Fitting a minibinder to an SRPBCC domain protein

How do you grip a surface that is both oily and charged? This site, on an SRPBCC domain-containing protein from Pseudomonadota, mixes aromatic rings with arginine and lysine across strands and helix. An 85-residue binder has to cover it while compensating polar groups for the water they lose. All structures and binding outcomes here are computed, not measured.

Target sequence: MAQFRSIFTIEASPTRVWDVLTDFGRYTEWNPLFQSAEGSLTSSSRVRLTHKPPFGRSIKLRGRIVRLEPERELILRTGSALPGLYRSETGFRLEAAEGVVRLHHHESFGGLAMGIVAGANGIKMQEGCYALNLAIKRRSEDQCWKSWPRARG

Starting binder: MPETKTVTIPAGDSTKTVEFDGHTITVTARDGILRVSVGGMVFMSRPEDFPPGPEGAPVDMPVIKSVAYDPDTDEVTVTLRREED

This is the structural model for those sequences.
């Protein structure tokens, strides 16, 4: 099993970052790792994801929301239709700090097909996680919430 | 006595592997992204976003104490500390 952890600083409100993360129907517009997502935003609800890391093969995953704390934490646990072939956990935790959100992003994944989906040593997933963090940051900051003090240029 | 390990690498495309506290530590820099592999876990962020201290660190593993960039040498330095009971 492979694990990643990262932290990105996002200059947006926790509400805005949460809205970006939980608007599953719009993932197709911007999300470089999860090409699509379907599910109700309730604890233990079912989710379906189409997962495609950069330069990787697309795989359809299904599972559930296993943690849902509004504006604080979202954890999805998914896997392939065949047990043991591929499994994944994707988690986001929002830490509000002095006008920003520190987005904690973790991924853990494994199974017999891990090398095909995530590449050797999980390298394709590593690139996908970085691209996803950057995309979340850009989309969260894109609306110019204006609730933050503006820095002079 | 607390024990630390410092790993310094060029900020460009570089990697270095060391042994510390019974673990193999790999530090890789590429395109402004720093990756630190400790005990099968990979931390990946820009140097300024790395988590200092014990938050997010597994018990029984070295913790990332600090990450620093030196513009005079164009090097990144990662300092690890043993977590003791």
């Amino acid at each position: 099993m492979a694990q990643f952890r990262s932290i990105f600083t996002i200059e947006a409100s926790p509400t805005r970052v949460w809205d970006v993360l939980t608007d599953f129907g719009r993932y197709t517009e911007w999300n470089p790792l999860f090409q699509s997502a379907e599910g109700s935003l309730t604890s233990s609800s079912r989710v379906r994801l189409t997962h495609k890391p950069p330069f990787g093969r697309s795989i359809k995953l299904r599972g559930r929301i296993v943690r849902l704390e509004p504006e604080r934490e979202l954890i999805l646990r998914t896997g392939s239709a065949l047990p043991g072939l591929y499994r994944s956990e994707t988690g986001f935790r929002l830490e509000a700090a002095e006008g920003v959100v520190r987005l904690h992003h973790h991924e853990s994944f494994g199974g017999l097909a891990m090398g095909i989906v995530a590449g050797a040593n999980g390298i394709k997933m590593q690139e996908g996680c970085y691209a996803l963090n950057l995309a979340i940051k850009r989309r969260s900051e894109d609306q110019c919430w204006k609730s933050w003090p503006r820095a002079r240029g | 006595m607390p024990e630390t390990k410092t790993v310094t690498i060029p900020a460009g495309d570089s990697t270095k592997t060391v042994e510390f506290d019974g673990h193999t530590i790999t530090v890789t820099a590429r395109d402004g992204i720093l990756r630190v592999s400790v005990g099968g876990m990979v931390f990946m962020s820009r140097p300024e976003d790395f988590p200092p201290g014990p938050e997010g660190a597994p018990v029984d593993m070295p913790v990332i104490k600090s990450v620093a960039y030196d513009p005079d040498t164009d090097e990144v330095t990662v300092t690890l500390r043993r977590e003791e009971d």

The starting binder has no reliable predicted placement on the target. Each mutant is compared with the working design, the best so far, and every replacement is in the binder.

1. Q: I'm tempted to drop D60E, at a loop position with no dependable contacts yet. Would I miss a better binder? A: Yes, predicted binding improves greatly, and this becomes the working design. E60 forms salt bridges with target R5 and R93, and its backbone hydrogen-bonds to R5. The extra methylene probably brings the carboxylate within reach of both arginines.

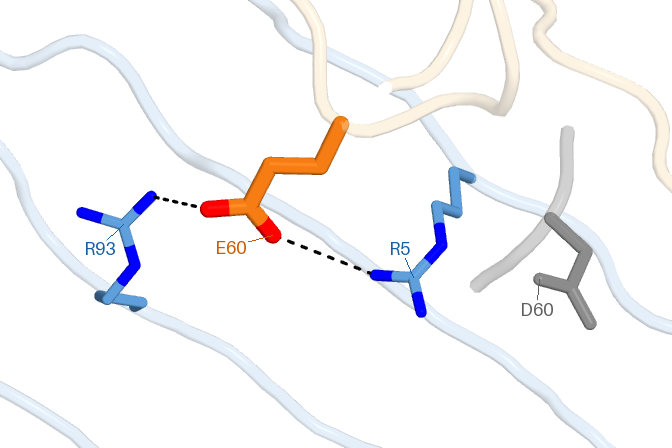
D60E beside target R5 and R93, old binder overlaid on the new pose, with the old side chain gray, the new orange and target residues blue. Only one of the repeated predictions is pictured each time, with dashes for its possible hydrogen bonds; the discussion ignores those that don't recur across predictions.

2. Q: Binder R46 lies against target F8, Y130 and K137, while E60 pairs with the arginines. Is my colleague right that R46V with E60Q binds more poorly? A: Yes, far more poorly in the prediction. V46 keeps only F8, and Q60 merely grazes R93. Lost reach and lost charge may both matter, despite the removal of a positive charge near K137.

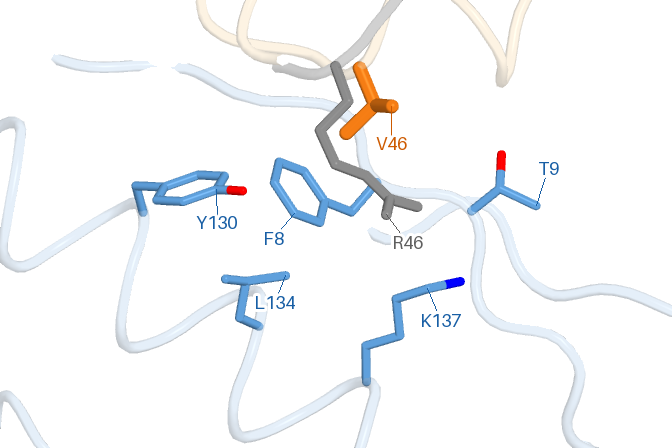
R46V with target F8, Y130, L134 and K137.

3. Q: Suppose E60G alone removes the side chain bridging target R5 and R93. What happens? A: Binding is expected to weaken sharply. G60 holds no steady contact, and binder F43 loses target S6 and I7. The glutamate appears to anchor more than its immediate surroundings.

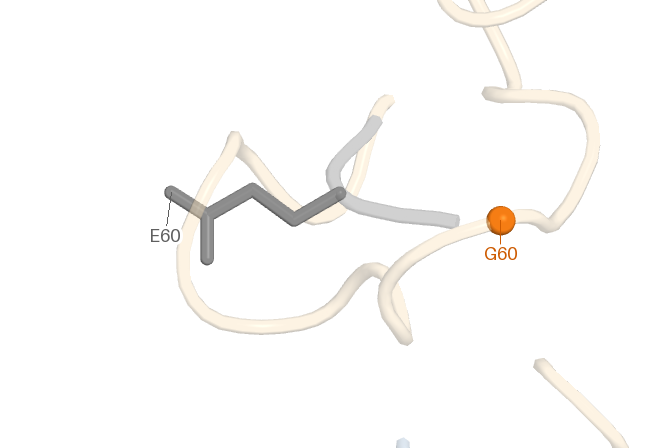
E60G, old binder overlaid on the new pose, with no target residue near enough to draw.

4. Q: Binder F43, on strand 5, rests on target R5, S6 and I7. Would skipping F43V cost us a better binder? A: No, modelled binding falls steeply. V43 only brushes R5. Valine suits a strand but seems too small to cover this stretch.

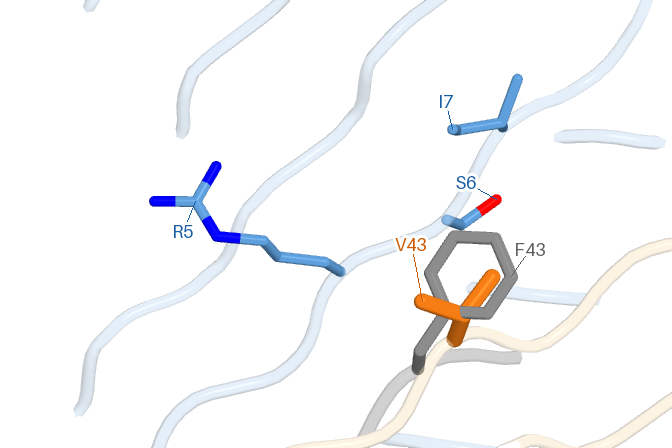
F43V with target R5, S6 and I7.

5. Q: Binder M44 contacts target F4, Q126 and Y130, with a backbone bond to R5; R46 meets F8, Y130 and K137. Does M44N with R46F weaken binding, as my colleague thinks? A: Yes, severely, by prediction. No reliable placement emerges. Asparagine may be too polar for the aromatic patch, but the ring at 46 could equally be responsible.

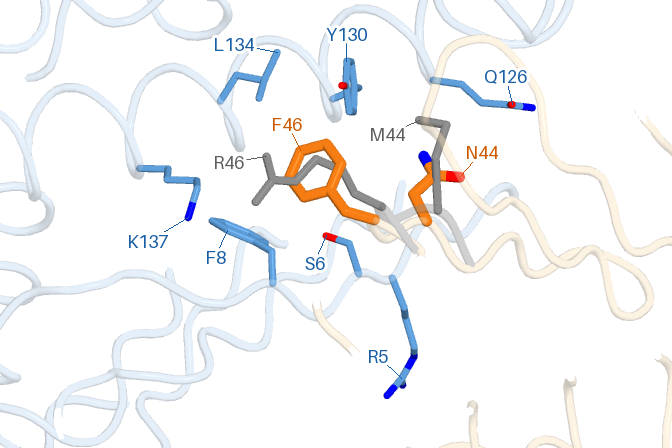
M44N and R46F with target residues including F8, Q126, Y130 and K137.

6. Q: Binder V42 makes backbone hydrogen bonds with target Q3 and R5 and touches Q126. What would V42N do? A: It would probably weaken binding. N42 keeps those contacts, and binder R35 even gains a hydrogen bond to Q126, so contacts don't explain the decline. Asparagine's lower preference for strands might.

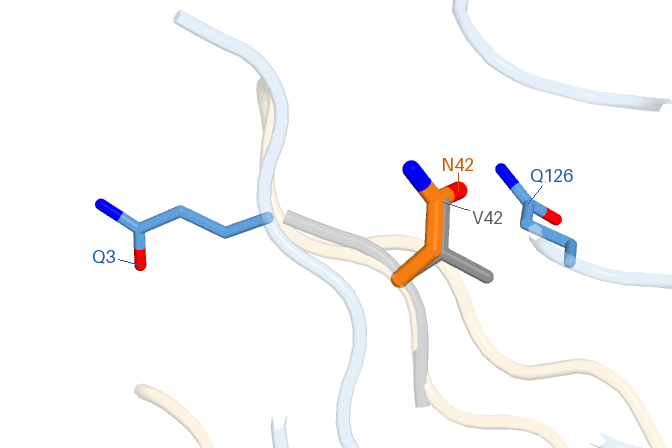
V42N with target Q3 and Q126.

7. Q: Binder I33 leans on target Y130, while D49 touches F8 and hydrogen-bonds to T9. If I drop I33V with D49L, do I miss an improvement? A: No, predicted binding is much worse, with no dependable pose. Leucine cannot make side-chain hydrogen bonds and valine shortens the reach toward Y130; either could contribute.

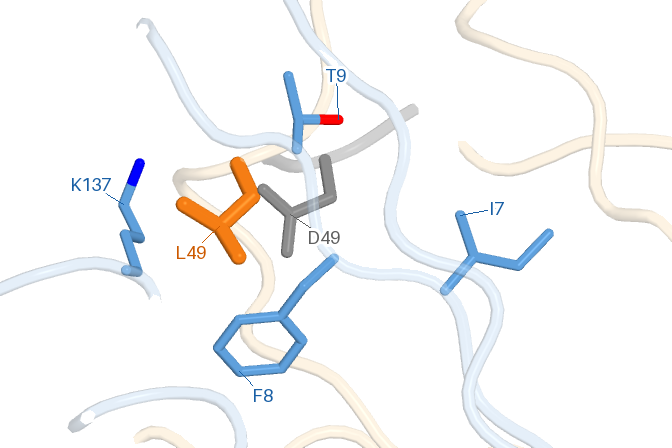
D49L with target I7, F8, T9 and K137.

8. Q: Binder R35 grazes target Q126, and A57 grazes R102. My colleague expects R35A with A57I to bind more poorly; do you? A: Yes, the computed loss is large. I57 reaches target I7, but A35 has no steady contact, and the E60 salt bridge to R93 disappears. A subtle shift of the binder may cost more than the new contact supplies.

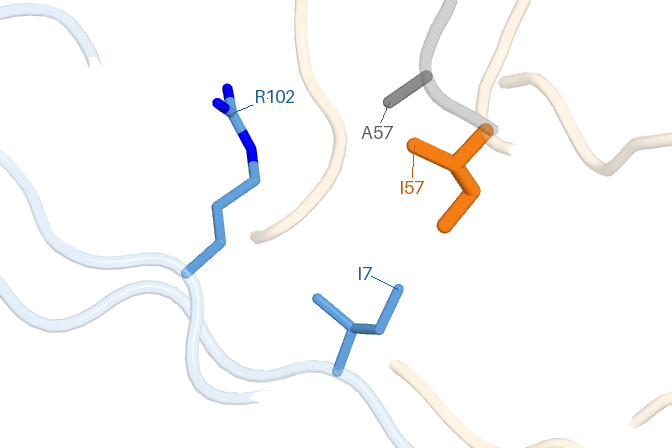
A57I with target I7 and R102.

9. Q: Suppose those same lightly touching positions receive R35V and A57I. What follows? A: Binding is again predicted to be far weaker. V35 brushes target Q126 and I57 meets I7, which leaves the drop unexplained. Both mutants lose the arginine and gain the isoleucine, so neither change can be singled out.

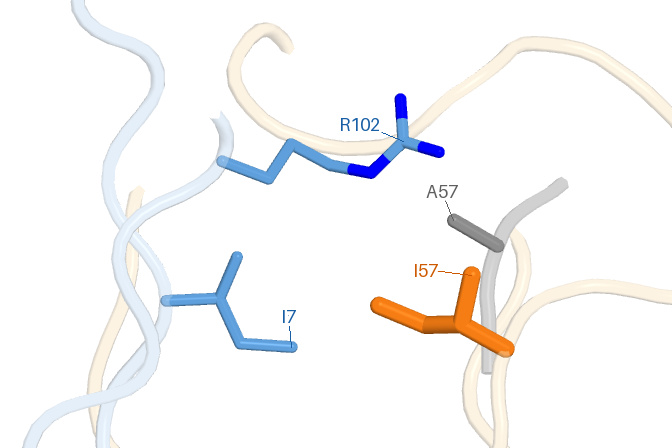
A57I, from the mutant carrying R35V, with target I7 and R102.

10. Q: F43W enlarges the ring lying across target R5, S6 and I7. Would leaving it out mean missing a better binder? A: No, expected binding declines markedly. W43 retains only R5, and neighboring M44 loses target F4. Taken with valine, this suggests a fit particular to phenylalanine's size and shape.

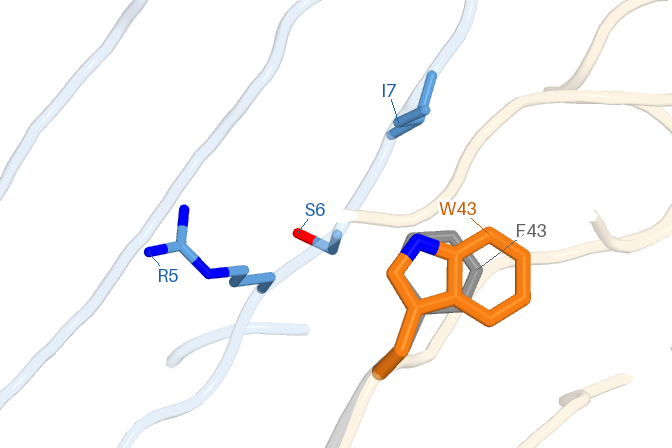
F43W with target R5, S6 and I7.

11. Q: F43K with E60F changes both the ring over target R5 to I7 and the partner of R5 and R93. Is my colleague right to expect poorer binding? A: Yes, the prediction is far worse and yields no trustworthy pose. Lysine would bring positive charge near R5, while phenylalanine cannot form salt bridges. Both positions have also suffered when changed singly.

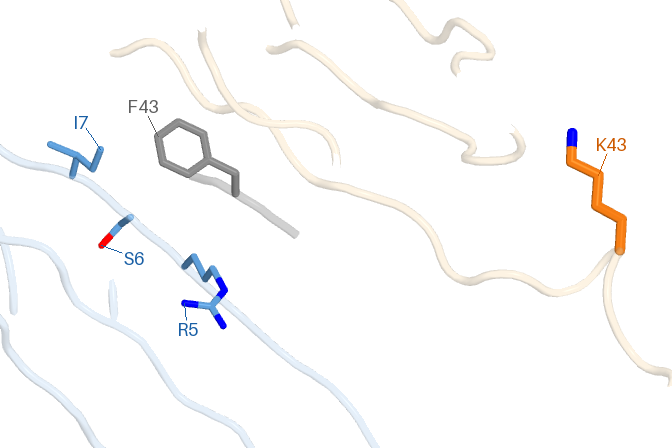
F43K overlaid on the working design's pose, with target R5, S6 and I7.

12. Q: Binder I33 contacts target Y130, and F50 only skims R102. What would I33T with F50Y do? A: Binding would likely weaken greatly, as the model finds no settled placement. Each replacement adds a hydroxyl to a nonpolar position, which could be costly if buried without a partner.

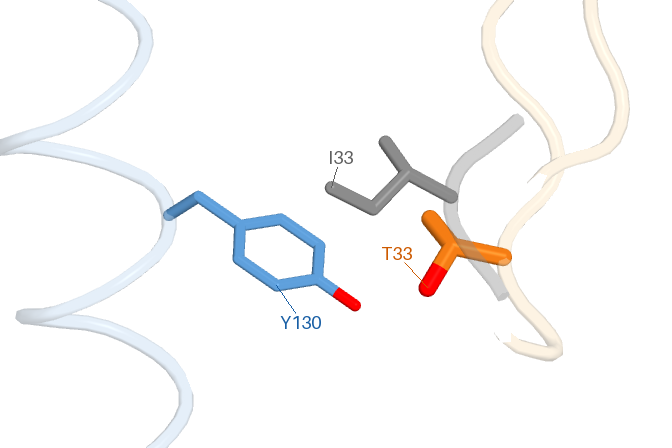
I33T overlaid on the working design's pose, with target Y130.

13. Q: Binder M44 sits against target F4, Q126 and Y130, and D49 against F8 and T9. Would dropping M44Y with D49R forfeit a gain? A: No, computed binding is far poorer, without a reliable pose. A rigid ring may not fit where methionine bends, and arginine adds positive charge to an already basic neighborhood.

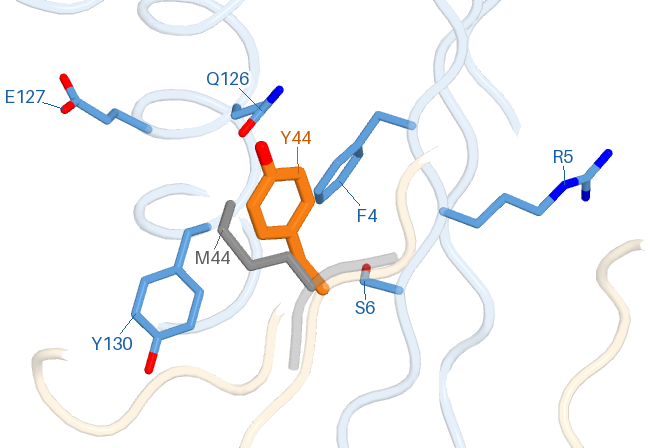
M44Y overlaid on the working design's pose, with target residues including F4, Q126 and Y130.

14. Q: Binder D49 hydrogen-bonds to target T9, and F50 skims R102. Is it true that D49E with F50R binds more poorly? A: Yes, much more poorly by prediction, and no convincing pose remains. Glutamate may overshoot T9, or R50 may repel R102; the pair cannot tell us which.

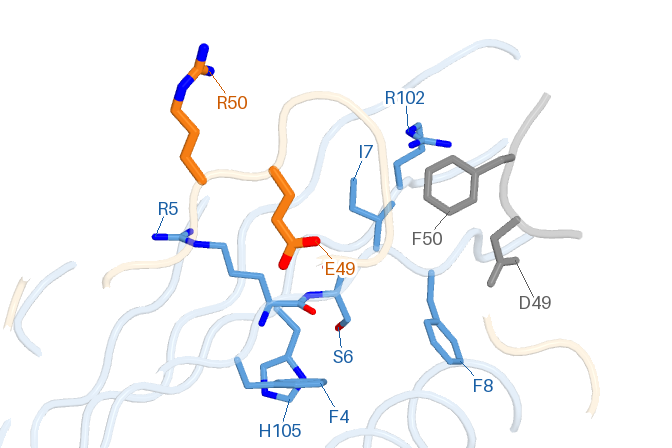
D49E and F50R overlaid on the working design's pose, with target residues including I7, F8 and R102.

15. Q: Binder M41 touches target Q3, and M61 touches R5. Suppose we make M41L and M61D? A: Binding is predicted to improve, and both join the working design. L41 spreads across Q3, F4 and R5, while D61 forms a salt bridge with R5. Broader packing and complementary charge are both plausible causes.

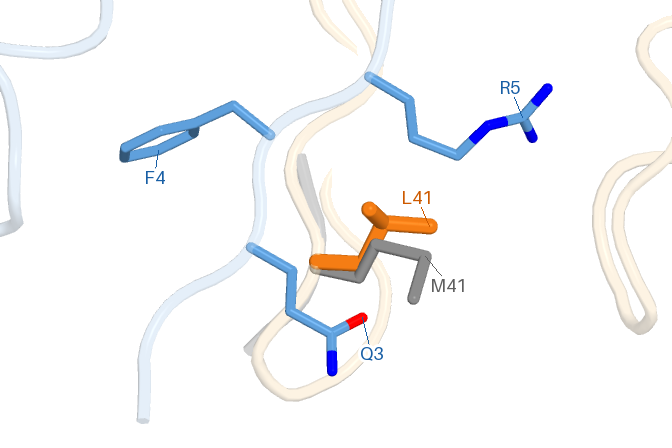
M41L with target Q3, F4 and R5.

16. Q: Binder G40 shares a backbone hydrogen bond with target Q3, and the P58 backbone bonds to R102. Would dropping G40A with P58Q mean missing a better binder? A: Yes, modelled binding improves, so both are carried forward. A40 keeps its bond, while Q58 loses the R102 bond and only brushes target I7 and H104. Binder F50 now meets I7, P51 meets R102, and E60 packs against R93, though some other contacts go. The loops may be settling more favorably.

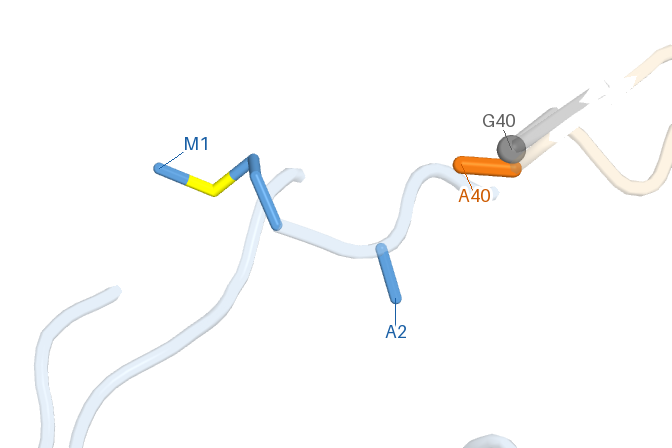
G40A with target M1 and A2.

17. Q: Binder I33 contacts target Y130, and R46 now spans F8, Y130, L134 and K137. Is my colleague right that I33T with R46M weakens binding? A: Yes, the predicted loss is large, leaving no credible placement. Methionine removes a like charge near K137, but any benefit is outweighed. Threonine may cover Y130 poorly, or arginine itself may matter.

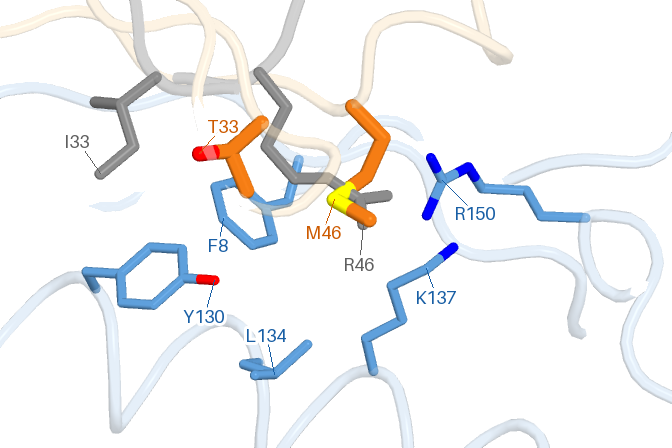
R46M and I33T with target F8, Y130, L134, K137 and R150.

The best design is mutant 16, combining D60E, M41L, M61D, G40A and P58Q. It has a confidently modelled interface and far better predicted binding than the start.

Final binder: MPETKTVTIPAGDSTKTVEFDGHTITVTARDGILRVSVGALVFMSRPEDFPPGPEGAQVEDPVIKSVAYDPDTDEVTVTLRREED

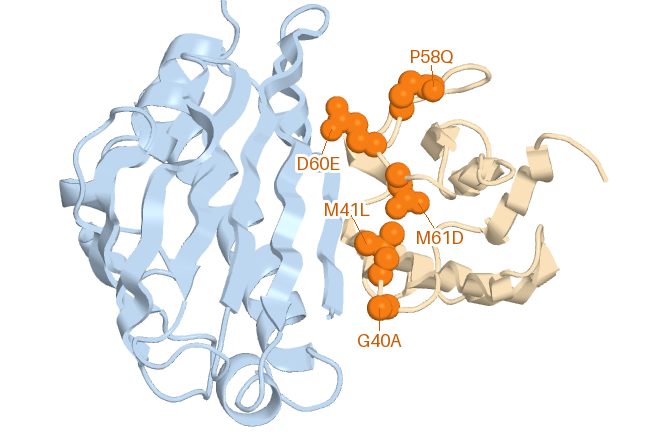
The final complex, target pale blue and binder pale orange, with side chains that differ from the start as orange spheres.

What does this target want? The predictions favor a binder strand laid alongside its first strand, with backbone hydrogen bonds from positions 40, 42 and 44 to target Q3 and R5, and a hydrogen bond from S45 to the I7 backbone. Along that strand they favor nonpolar side chains: leucine at 41, valine at 42, phenylalanine at 43 and flexible methionine at 44, which joins binder I33 against target Y130.

The clearest preference is glutamate at 60, paired with target R93 and backbone-bonded to R5. Aspartate at 61 arrives in a favorable pair, though its salt bridge is not among the final contacts. The predictions also favor keeping the long R46 against target F8 and the helix, and the short D49 beside T9, although these, like I33 and M44, are only ever changed in pairs.

They argue against shortening or neutralizing E60, resizing F43 or putting asparagine at 42. More tentatively, they discourage polar residues at 33 and 44, added positive charge facing the target's arginines, and trading away R35 while enlarging A57.